Scientist: The target is diadenosine hexaphosphate hydrolase from Thermus thermophilus, and the site is a patch of strands and nearby loops. The design is a 76-residue minibinder.

Target sequence: MELGAGGVVFNAKREVLLLRDRMGFWVFPKGHPEPGESLEEAAVREVWEETGVRAEVLLPLYPTRYVNPKGVEREVHWFLMRGEGAPRLEEGMTGAGWFSPEEARALLAFPEDLGLLEVALERLPL

Starting binder: MTKEELAKLFEELGVIVHIKRKNKDGPSGVYLAAAIVGESPISVETLEKVAEELEKEEEVKVEVDNKIYTFRRKKQ

Predicted complex (target, then binder):
Amino acid sequence: MELGAGGVVFNAKREVLLLRDRMGFWVFPKGHPEPGESLEEAAVREVWEETGVRAEVLLPLYPTRYVNPKGVEREVHWFLMRGEGAPRLEEGMTGAGWFSPEEARALLAFPEDLGLLEVALERLPL
Amino acid sequence: MTKEELAKLFEELGVIVHIKRKNKDGPSGVYLAAAIVGESPISVETLEKVAEELEKEEEVKVEVDNKIYTFRRKKQ
């Protein structure tokens, strides 16, 4: 079991932050926690490292689970966040941007991420 | 040139592109030019001009289908 932490990040326009990976899939930013780091701290750091967006955690969401190509089960802990600013394009990514919920629903490649988006939207303060 | 050949040139030059809708809210983001030019509505002829202009300009803007594409070469 490998742990991950990531962010579902909205700006003031209620657009969500997505990354396009090397395979062309649109995903939320996430990564592995470092030694001594809480999952919340890891999520904030990974959002910053992958996008250049400094984000503030509003509340935790729910974990998602998948099996990676090496056959290792991974559990990702997600946090609803607020952030602003144009994202940077970091090494290993082919795109990064802010999308309306309608656009994000069309772009997200995985059913688990679609479910996470809907819960995040329900909990996002006005 | 083909779009595939232009994508390869943009990859070698590290060209990025920002895409914004001109007149209404739409996707706003930053991309590797090499990753998206083949799927874009921008003609090969226009992309060739972008590549030429980037030799002497830091950025080149192209407007197609109510979107503004801002191409930039890699910073020093």
């Amino acid at each position: 079991m490998e742990l991950g932490a990531g962010g579902v990040v909205f700006n003031a326009k209620r657009e969500v932050l997505l990354l396009r990976d090397r395979m062309g899939f649109w995903v939320f930013p996430k990564g592995h926690p470092e030694p001594g780091e809480s999952l919340e701290e890891a999520a904030v750091r990974e959002v910053w490292e992958e996008t250049g967006v400094r984000a503030e955690v509003l509340l935790p969401l729910y974990p998602t689970r998948y099996v990676n190509p090496k056959g290792v089960e991974r559990e990702v802990h997600w946090f609803l966040m607020r952030g602003e600013g144009a994202p940077r394009l970091e090494e290993g990514m082919t795109g990064a941007g802010w999308f309306s919920p309608e656009e994000a629903r069309a772009l997200l490649a995985f059913p688990e991420d679609l479910g996470l988006l809907e819960v995040a939207l329900e909990r996002l303060p006005l | 040139m083909t779009k595939e050949e232009l994508a390869k040139l943009f990859e070698e030059l590290g060209v990025i592109v920002h895409i914004k809708r001109k007149n209404k809210d739409g996707p706003s983001g930053v991309y590797l030019a090499a990753a998206i030019v083949g799927e874009s509505p921008i003609s090969v002829e226009t992309l060739e001009k972008v590549a030429e202009e980037l030799e002497k300009e830091e950025e080149v803007k192209v407007e197609v289908d109510n979107k503004i594409y801002t191409f930039r070469r890699k910073k020093q």

How do they meet?

Colleague: The binder's second strand pairs with the target, Val30 and Leu32 making backbone hydrogen bonds to target Ala96 and Thr94. All structures and outcomes here are computed, not measured. Each step edits the baseline, the best binder so far.

Scientist: Binder Tyr31 rests against target Trp26 and Gly95. Does p.Tyr31Phe bind more tightly or more loosely?

Colleague: More loosely, by prediction, so Tyr31 stays. Phe31 touches target Trp26 and Phe99, while binder Ala35 leaves target Thr94. Removing the hydroxyl may shift the binder, though new polar contacts elsewhere leave the cause unclear.

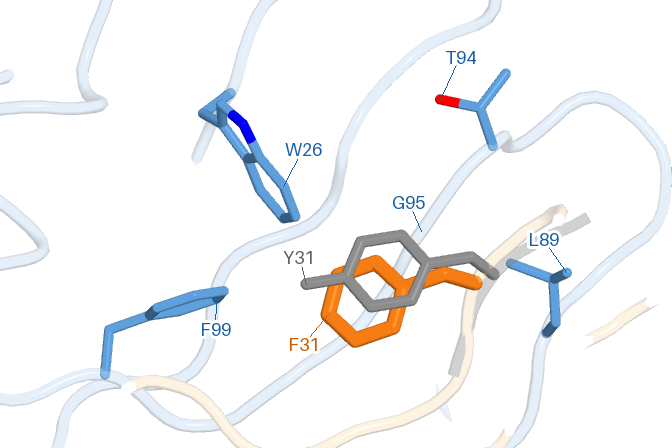
Edit p.Tyr31Phe near target Trp26, Gly95 and Phe99, with the old side chain gray, the new one orange and target residues blue. Only one of the repeated predictions is pictured each time, with dashes for its possible hydrogen bonds; the description keeps to bonds found in a majority of the models.

Scientist: Judge p.Gly29Gln/p.Tyr31Phe, which also replaces a glycine that only grazes target Ala96 and Gly97. Does predicted binding drop?

Colleague: No, it climbs, and this becomes the baseline. Gln29 lies against target Gly97 and Phe99 and hydrogen-bonds to the Trp98 backbone, while Phe31 meets target Trp26 and Gly95. Since Phe31 alone does worse, glutamine's reach probably supplies the gain.

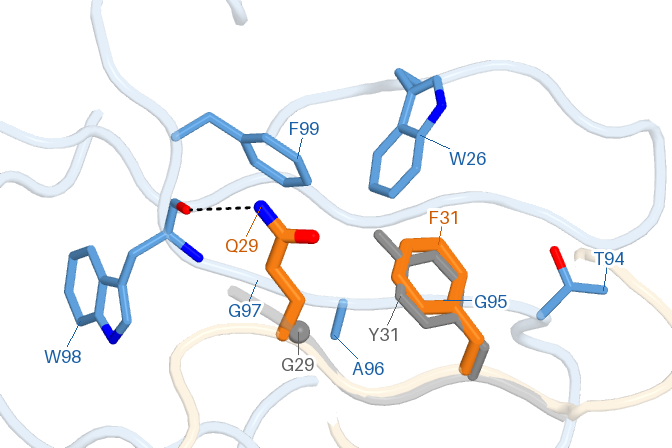
Edits p.Gly29Gln/p.Tyr31Phe near target Trp26, Gly97, Trp98 and Phe99.

Scientist: In the binder's second helix, the Ala35 backbone now hydrogen-bonds to target Arg20. Does p.Ala35Val help or harm?

Colleague: It harms predicted binding and is dropped. Val35 touches target Thr94, but that hydrogen bond goes, as does binder Glu39's salt bridge to target Arg20. A branched side chain may seat the helix differently.

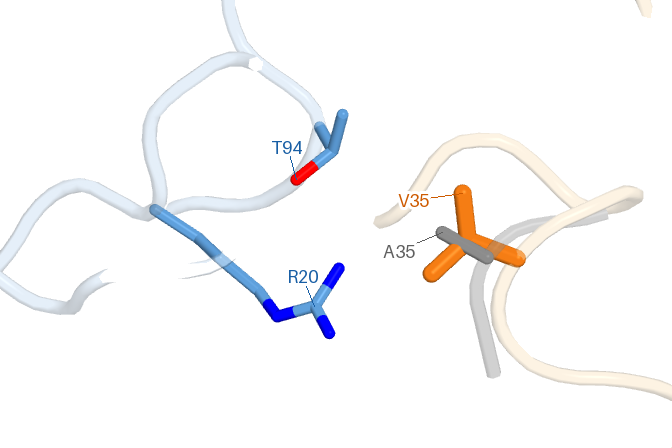
Edit p.Ala35Val near target Arg20 and Thr94.

Scientist: Binder Leu32 leans on target Leu89 and Thr94. True or false: p.Leu32Asn costs some binding.

Colleague: False; predicted binding is retained, and the baseline stands. Asn32 gives up target Leu89 but keeps its packing and backbone bond with Thr94, suggesting leucine's extra contact is dispensable.

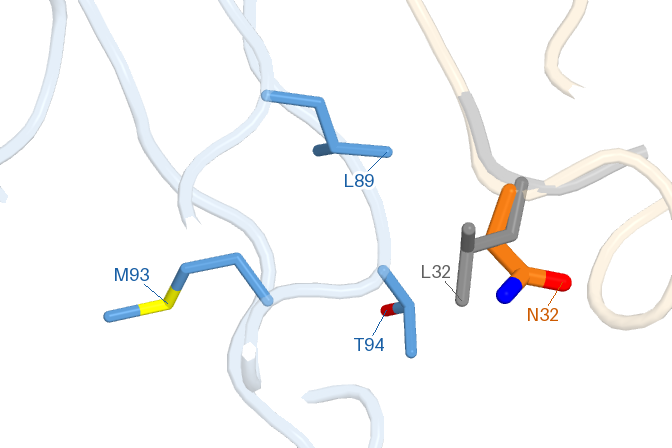
Edit p.Leu32Asn near target Leu89, Met93 and Thr94.

Scientist: Should p.Phe31Asn, removing the ring against target Trp26 and Gly95, count as a gain of binding?

Colleague: No, it is predicted to be neutral, so Phe31 stays. Asn31 hardly reaches the target, but binder Pro27 meets target Phe99 and Glu103, and binder Val30 meets target Arg88, which may compensate.

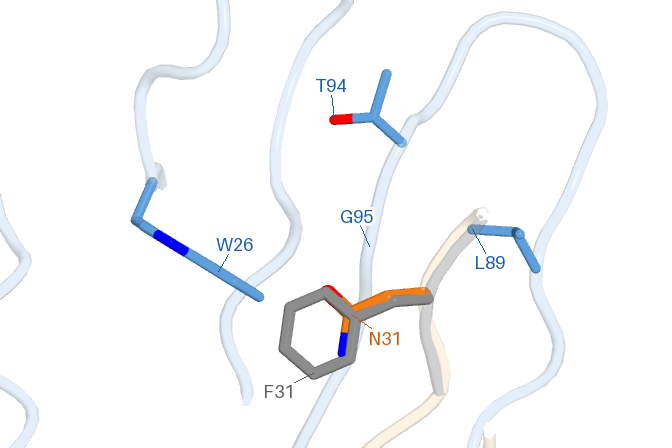
Edit p.Phe31Asn near target Trp26 and Gly95.

Scientist: Take p.Phe31Tyr/p.Ala35Gly/p.Thr46Ile. Phe31 touches target Trp26 and Gly95, Ala35 bonds to target Arg20, and Thr46, in the third helix, has no lasting contact. Tighter or looser?

Colleague: Looser in the model, so none is kept. Tyr31 retains only target Trp26, Ile46 stays out of contact, and Gly35 just brushes target Arg20, which loses its bridge to binder Glu39. Glycine may loosen the helix, but no edit is isolated.

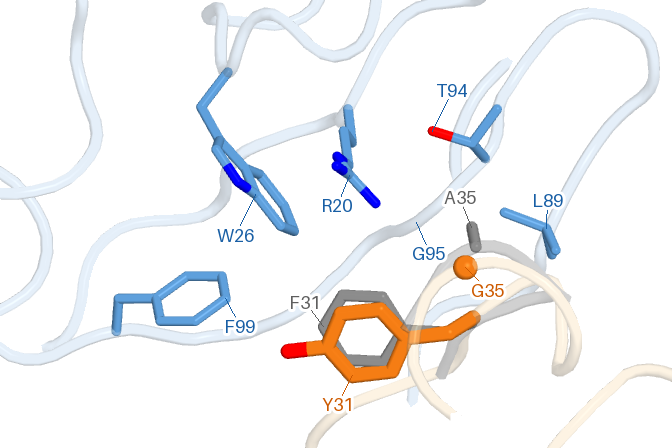
Edits p.Phe31Tyr/p.Ala35Gly near target Arg20, Trp26 and Gly95.

Scientist: Judge p.Asn23Asp/p.Lys24Glu/p.Lys61Glu, at two loop positions and one in the third strand, all without steady target contact. Does binding drop?

Colleague: No, it is predicted to climb, and all three enter the baseline. Glu24 forms a salt bridge with target Lys13, despite lying near target Glu15, and binder Ser28 settles against target Trp98. Asp23 and Glu61 make no lasting contact. Charge pairing plausibly helps, but the credit belongs to the trio.

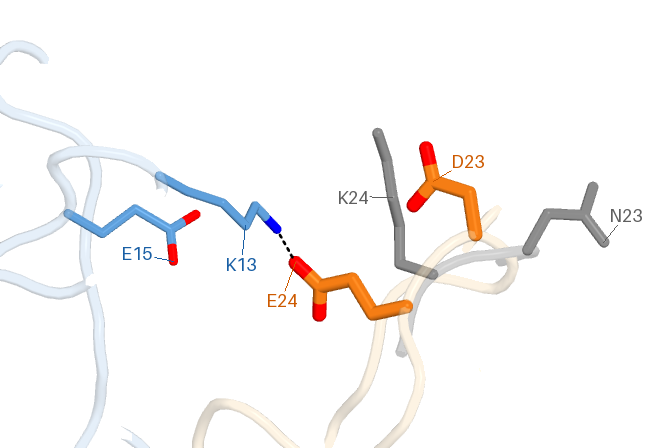
Edits p.Asn23Asp/p.Lys24Glu near target Lys13 and Glu15.

Scientist: Binder Leu32 still touches target Leu89 and Thr94. On this baseline, does p.Leu32Asn help or harm?

Colleague: It helps slightly, by prediction, and is kept. Asn32 holds target Thr94 as before, while binder Gln29 and Ala35 lose their hydrogen bonds. The contacts don't explain the gain; the effect seems to depend on the surrounding sequence.

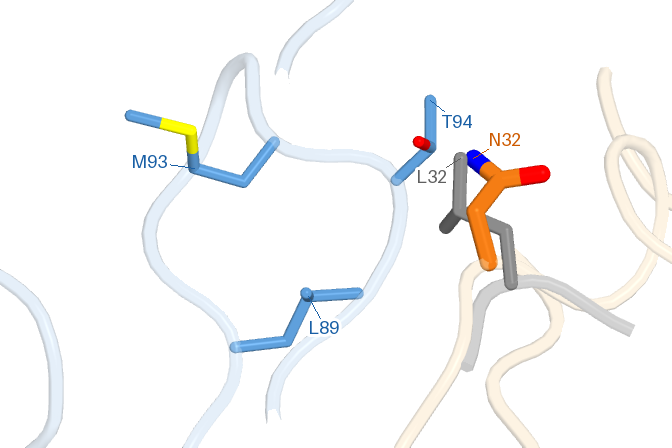
Edit p.Leu32Asn beside target Leu89, Met93 and Thr94.

Scientist: Binder Val64, in the third strand, has no stable target contact. True or false: p.Val64Ala costs binding.

Colleague: True, a little predicted binding is lost, so Val64 stays. Ala64 is also out of contact, yet binder Pro27 leaves target Ala86 and binder Arg21 pairs with target Glu103. Any effect is probably indirect.

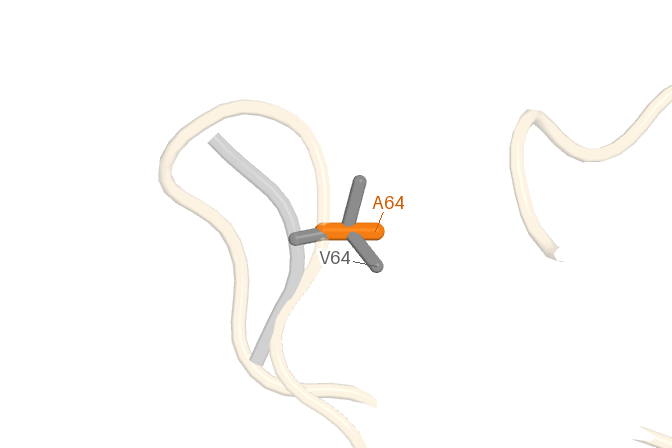
Edit p.Val64Ala, with no target residue close enough to draw.

Scientist: Binder Val30 nestles against target Arg88, Leu89 and Ala96, its backbone partner. Is p.Val30Trp a gain of binding?

Colleague: No, predicted binding falls sharply, and it is discarded. The binder cannot be placed reliably, so new contacts are unknown. Tryptophan is probably too large to let the strands pair.

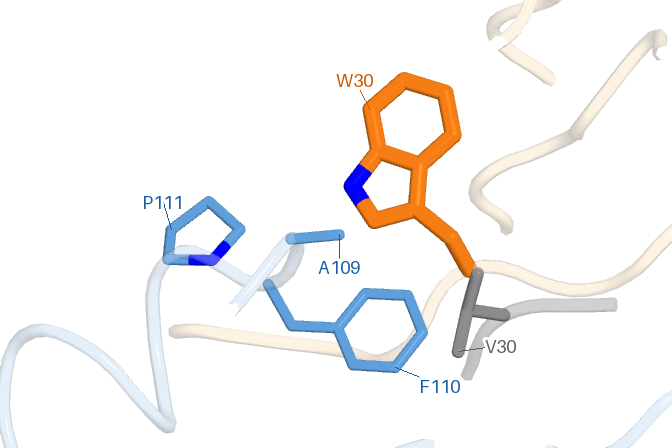
Edit p.Val30Trp, with the old binder laid onto the new pose, near target Ala109, Phe110 and Pro111.

Scientist: Then p.Glu24Gln/p.Val30Phe changes that same valine and the glutamate bridging to target Lys13. Tighter or looser?

Colleague: Far looser by prediction, again with no trustworthy pose, and the baseline holds. Crowding at position 30 would fit, though the lost charge may contribute.

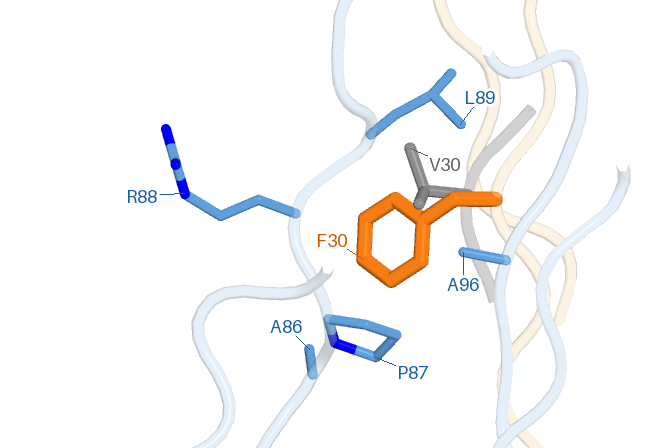
Edit p.Val30Phe near target Arg88, Leu89 and Ala96.

Scientist: Judge p.Val64Phe, back at the valine outside the interface. Does binding drop?

Colleague: No, computed binding climbs slightly, and Phe64 joins the baseline. The contacts are unchanged and offer no explanation. Packing within the binder might matter, since the smaller alanine goes the other way.

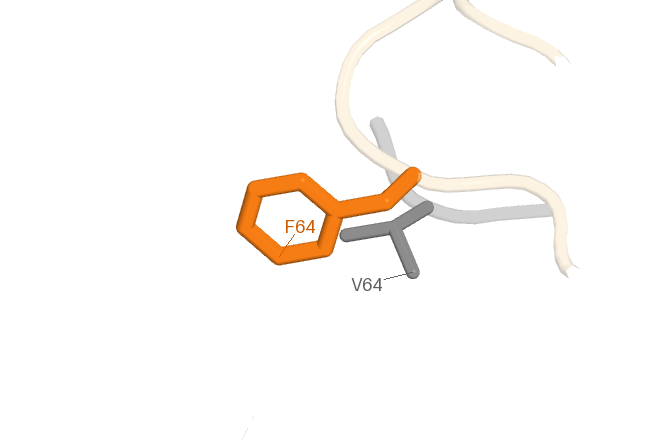
Edit p.Val64Phe, with no target residue close enough to draw.

Scientist: Binder Asn32 and Ala35 now both touch target Thr94, while binder Lys74 sits in a loop without steady contact. Does p.Asn32Leu/p.Ala35Val/p.Lys74Phe help or harm?

Colleague: It harms modelled binding and is set aside. Leu32 regains target Leu89, Val35 moves to target Arg20, and Phe74 finds no partner. Binder Ser28 and Val30 lose packing against target Trp98 and Arg88, respectively. Earlier steps make both Leu32 and Val35 suspects.

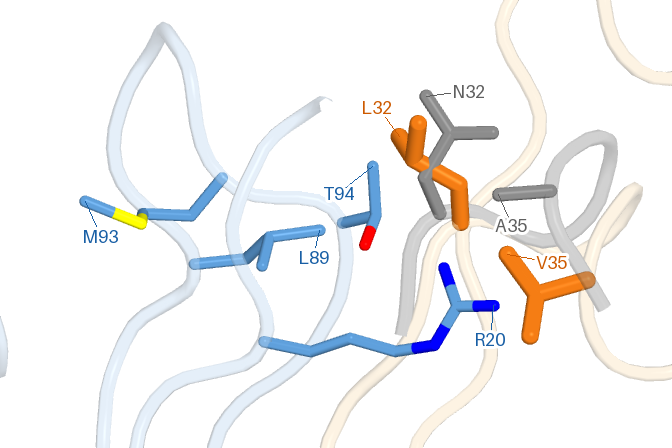
Edits p.Asn32Leu/p.Ala35Val near target Arg20, Leu89 and Thr94.

Scientist: Binder Ser28 lies against target Trp98, and their backbones hydrogen-bond. True or false: p.Ser28His costs binding.

Colleague: False; predicted binding holds, and Ser28 stays. His28 loses the packing but keeps the backbone bond, and binder Gln29 regains its bond to target Trp98. The backbone may matter more than the side chain here.

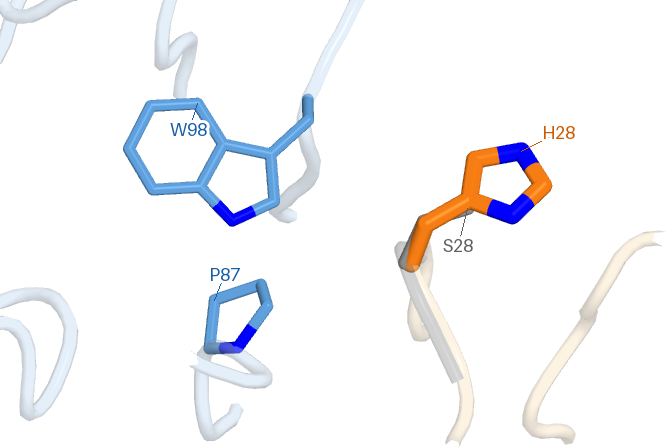
Edit p.Ser28His near target Pro87 and Trp98.

Scientist: Is p.Asn32Leu/p.Glu59Phe/p.Asn66Gly a gain of binding? Asn32 holds target Thr94; Glu59, in the third strand, and Asn66, in a loop, have no regular target partner.

Colleague: No, it loses predicted binding and is not kept. Leu32 again adds target Leu89, Phe59 and Gly66 remain out of contact, and binder Ser28 stops packing against target Trp98. Restoring leucine could contribute, but so could changes to the fold.

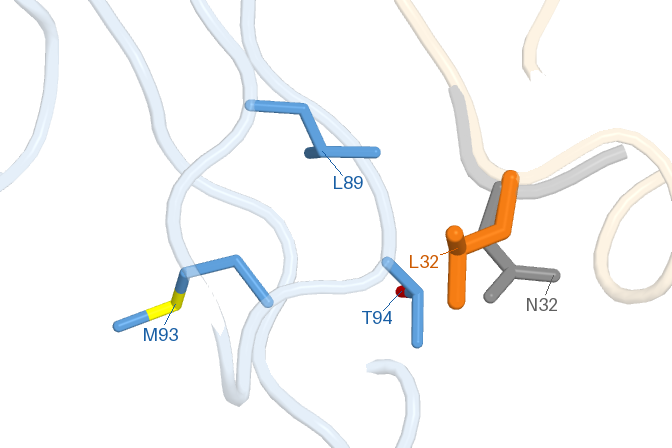
Edit p.Asn32Leu near target Leu89, Met93 and Thr94.

Scientist: Binder Asn32 has both packing and a backbone bond with target Thr94. Does p.Asn32Pro bind more tightly or more loosely?

Colleague: Far more loosely, the model says, so Asn32 stays. Pro32 touches target Leu89 and Thr94, but the backbone bond disappears, along with the target contacts of binder Ala35 and Glu39. Proline lacks an amide hydrogen and constrains the backbone, which probably disrupts strand pairing.

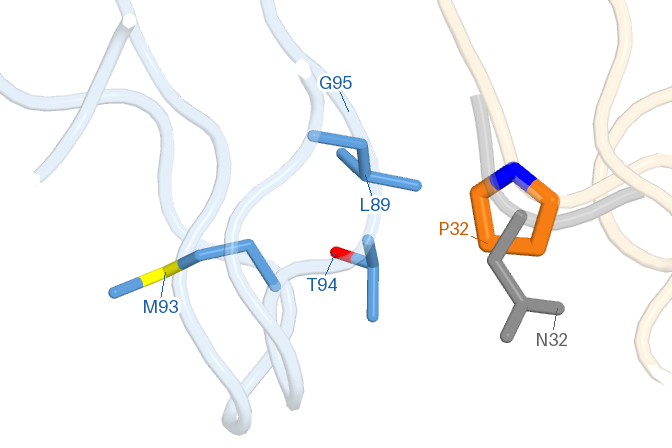
Edit p.Asn32Pro near target Leu89, Thr94 and Gly95.

Scientist: Judge p.Pro27Ala/p.Val37Ala. Loop residue Pro27 rests on target Ala86, and Val37, in the second helix, has no lasting contact. Does binding drop?

Colleague: Yes, slightly, by prediction, and neither is kept. Ala27 only skims target Ala86 and Pro87, Ala37 stays clear, and binder Ser28 loses its packing against target Trp98. Proline may steady the loop, though the two edits can't be separated.

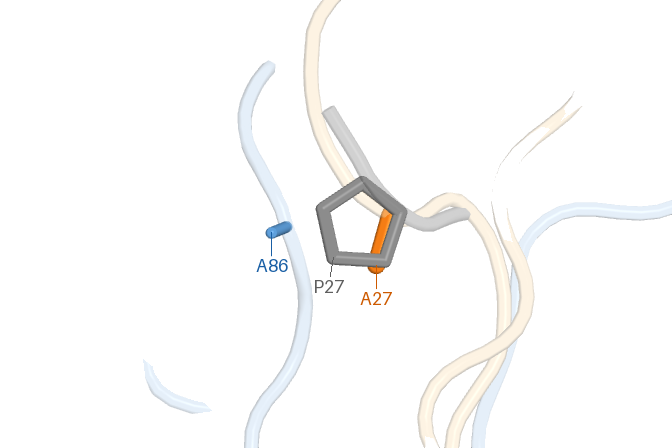
Edit p.Pro27Ala near target Ala86.

Scientist: Which design is best overall?

Colleague: The one carrying p.Asn23Asp/p.Lys24Glu/p.Gly29Gln/p.Tyr31Phe/p.Leu32Asn/p.Lys61Glu/p.Val64Phe. It is predicted to bind far better than the start, with a confidently modelled interface.

Final binder: MTKEELAKLFEELGVIVHIKRKDEDGPSQVFNAAAIVGESPISVETLEKVAEELEKEEEVEVEFDNKIYTFRRKKQ

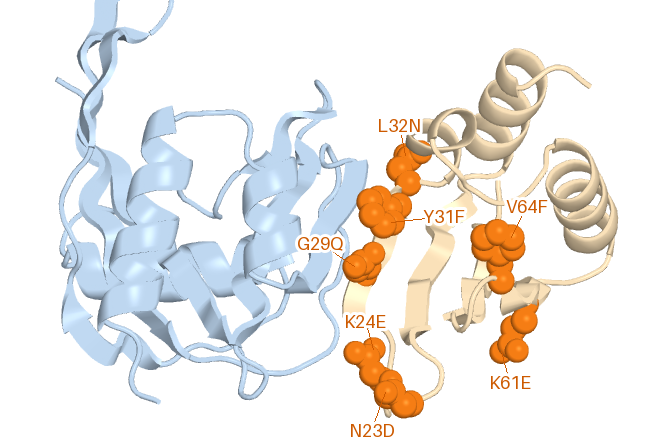
The whole final complex, with the target pale blue, the binder pale orange and side chains that differ from the start as orange spheres.

Scientist: What does this target want from a binder?

Colleague: The predictions favor a strand whose positions 28, 30 and 32 make backbone bonds to target Trp98, Ala96 and Thr94. They favor compact valine at 30 and glutamine at 29, reaching target Gly97 and Phe99. Asparagine at 32 matches or slightly beats leucine. Position 31 accepts phenylalanine or asparagine, and 28 serine or histidine.

Around that strand, the favored design has Glu24 facing target Lys13 and Glu39 facing target Arg20, and keeps Pro27 and Ala35, though much of that evidence comes from combined edits. The predictions argue against valine at 35 and, most strongly, against aromatic bulk at 30 or proline at 32.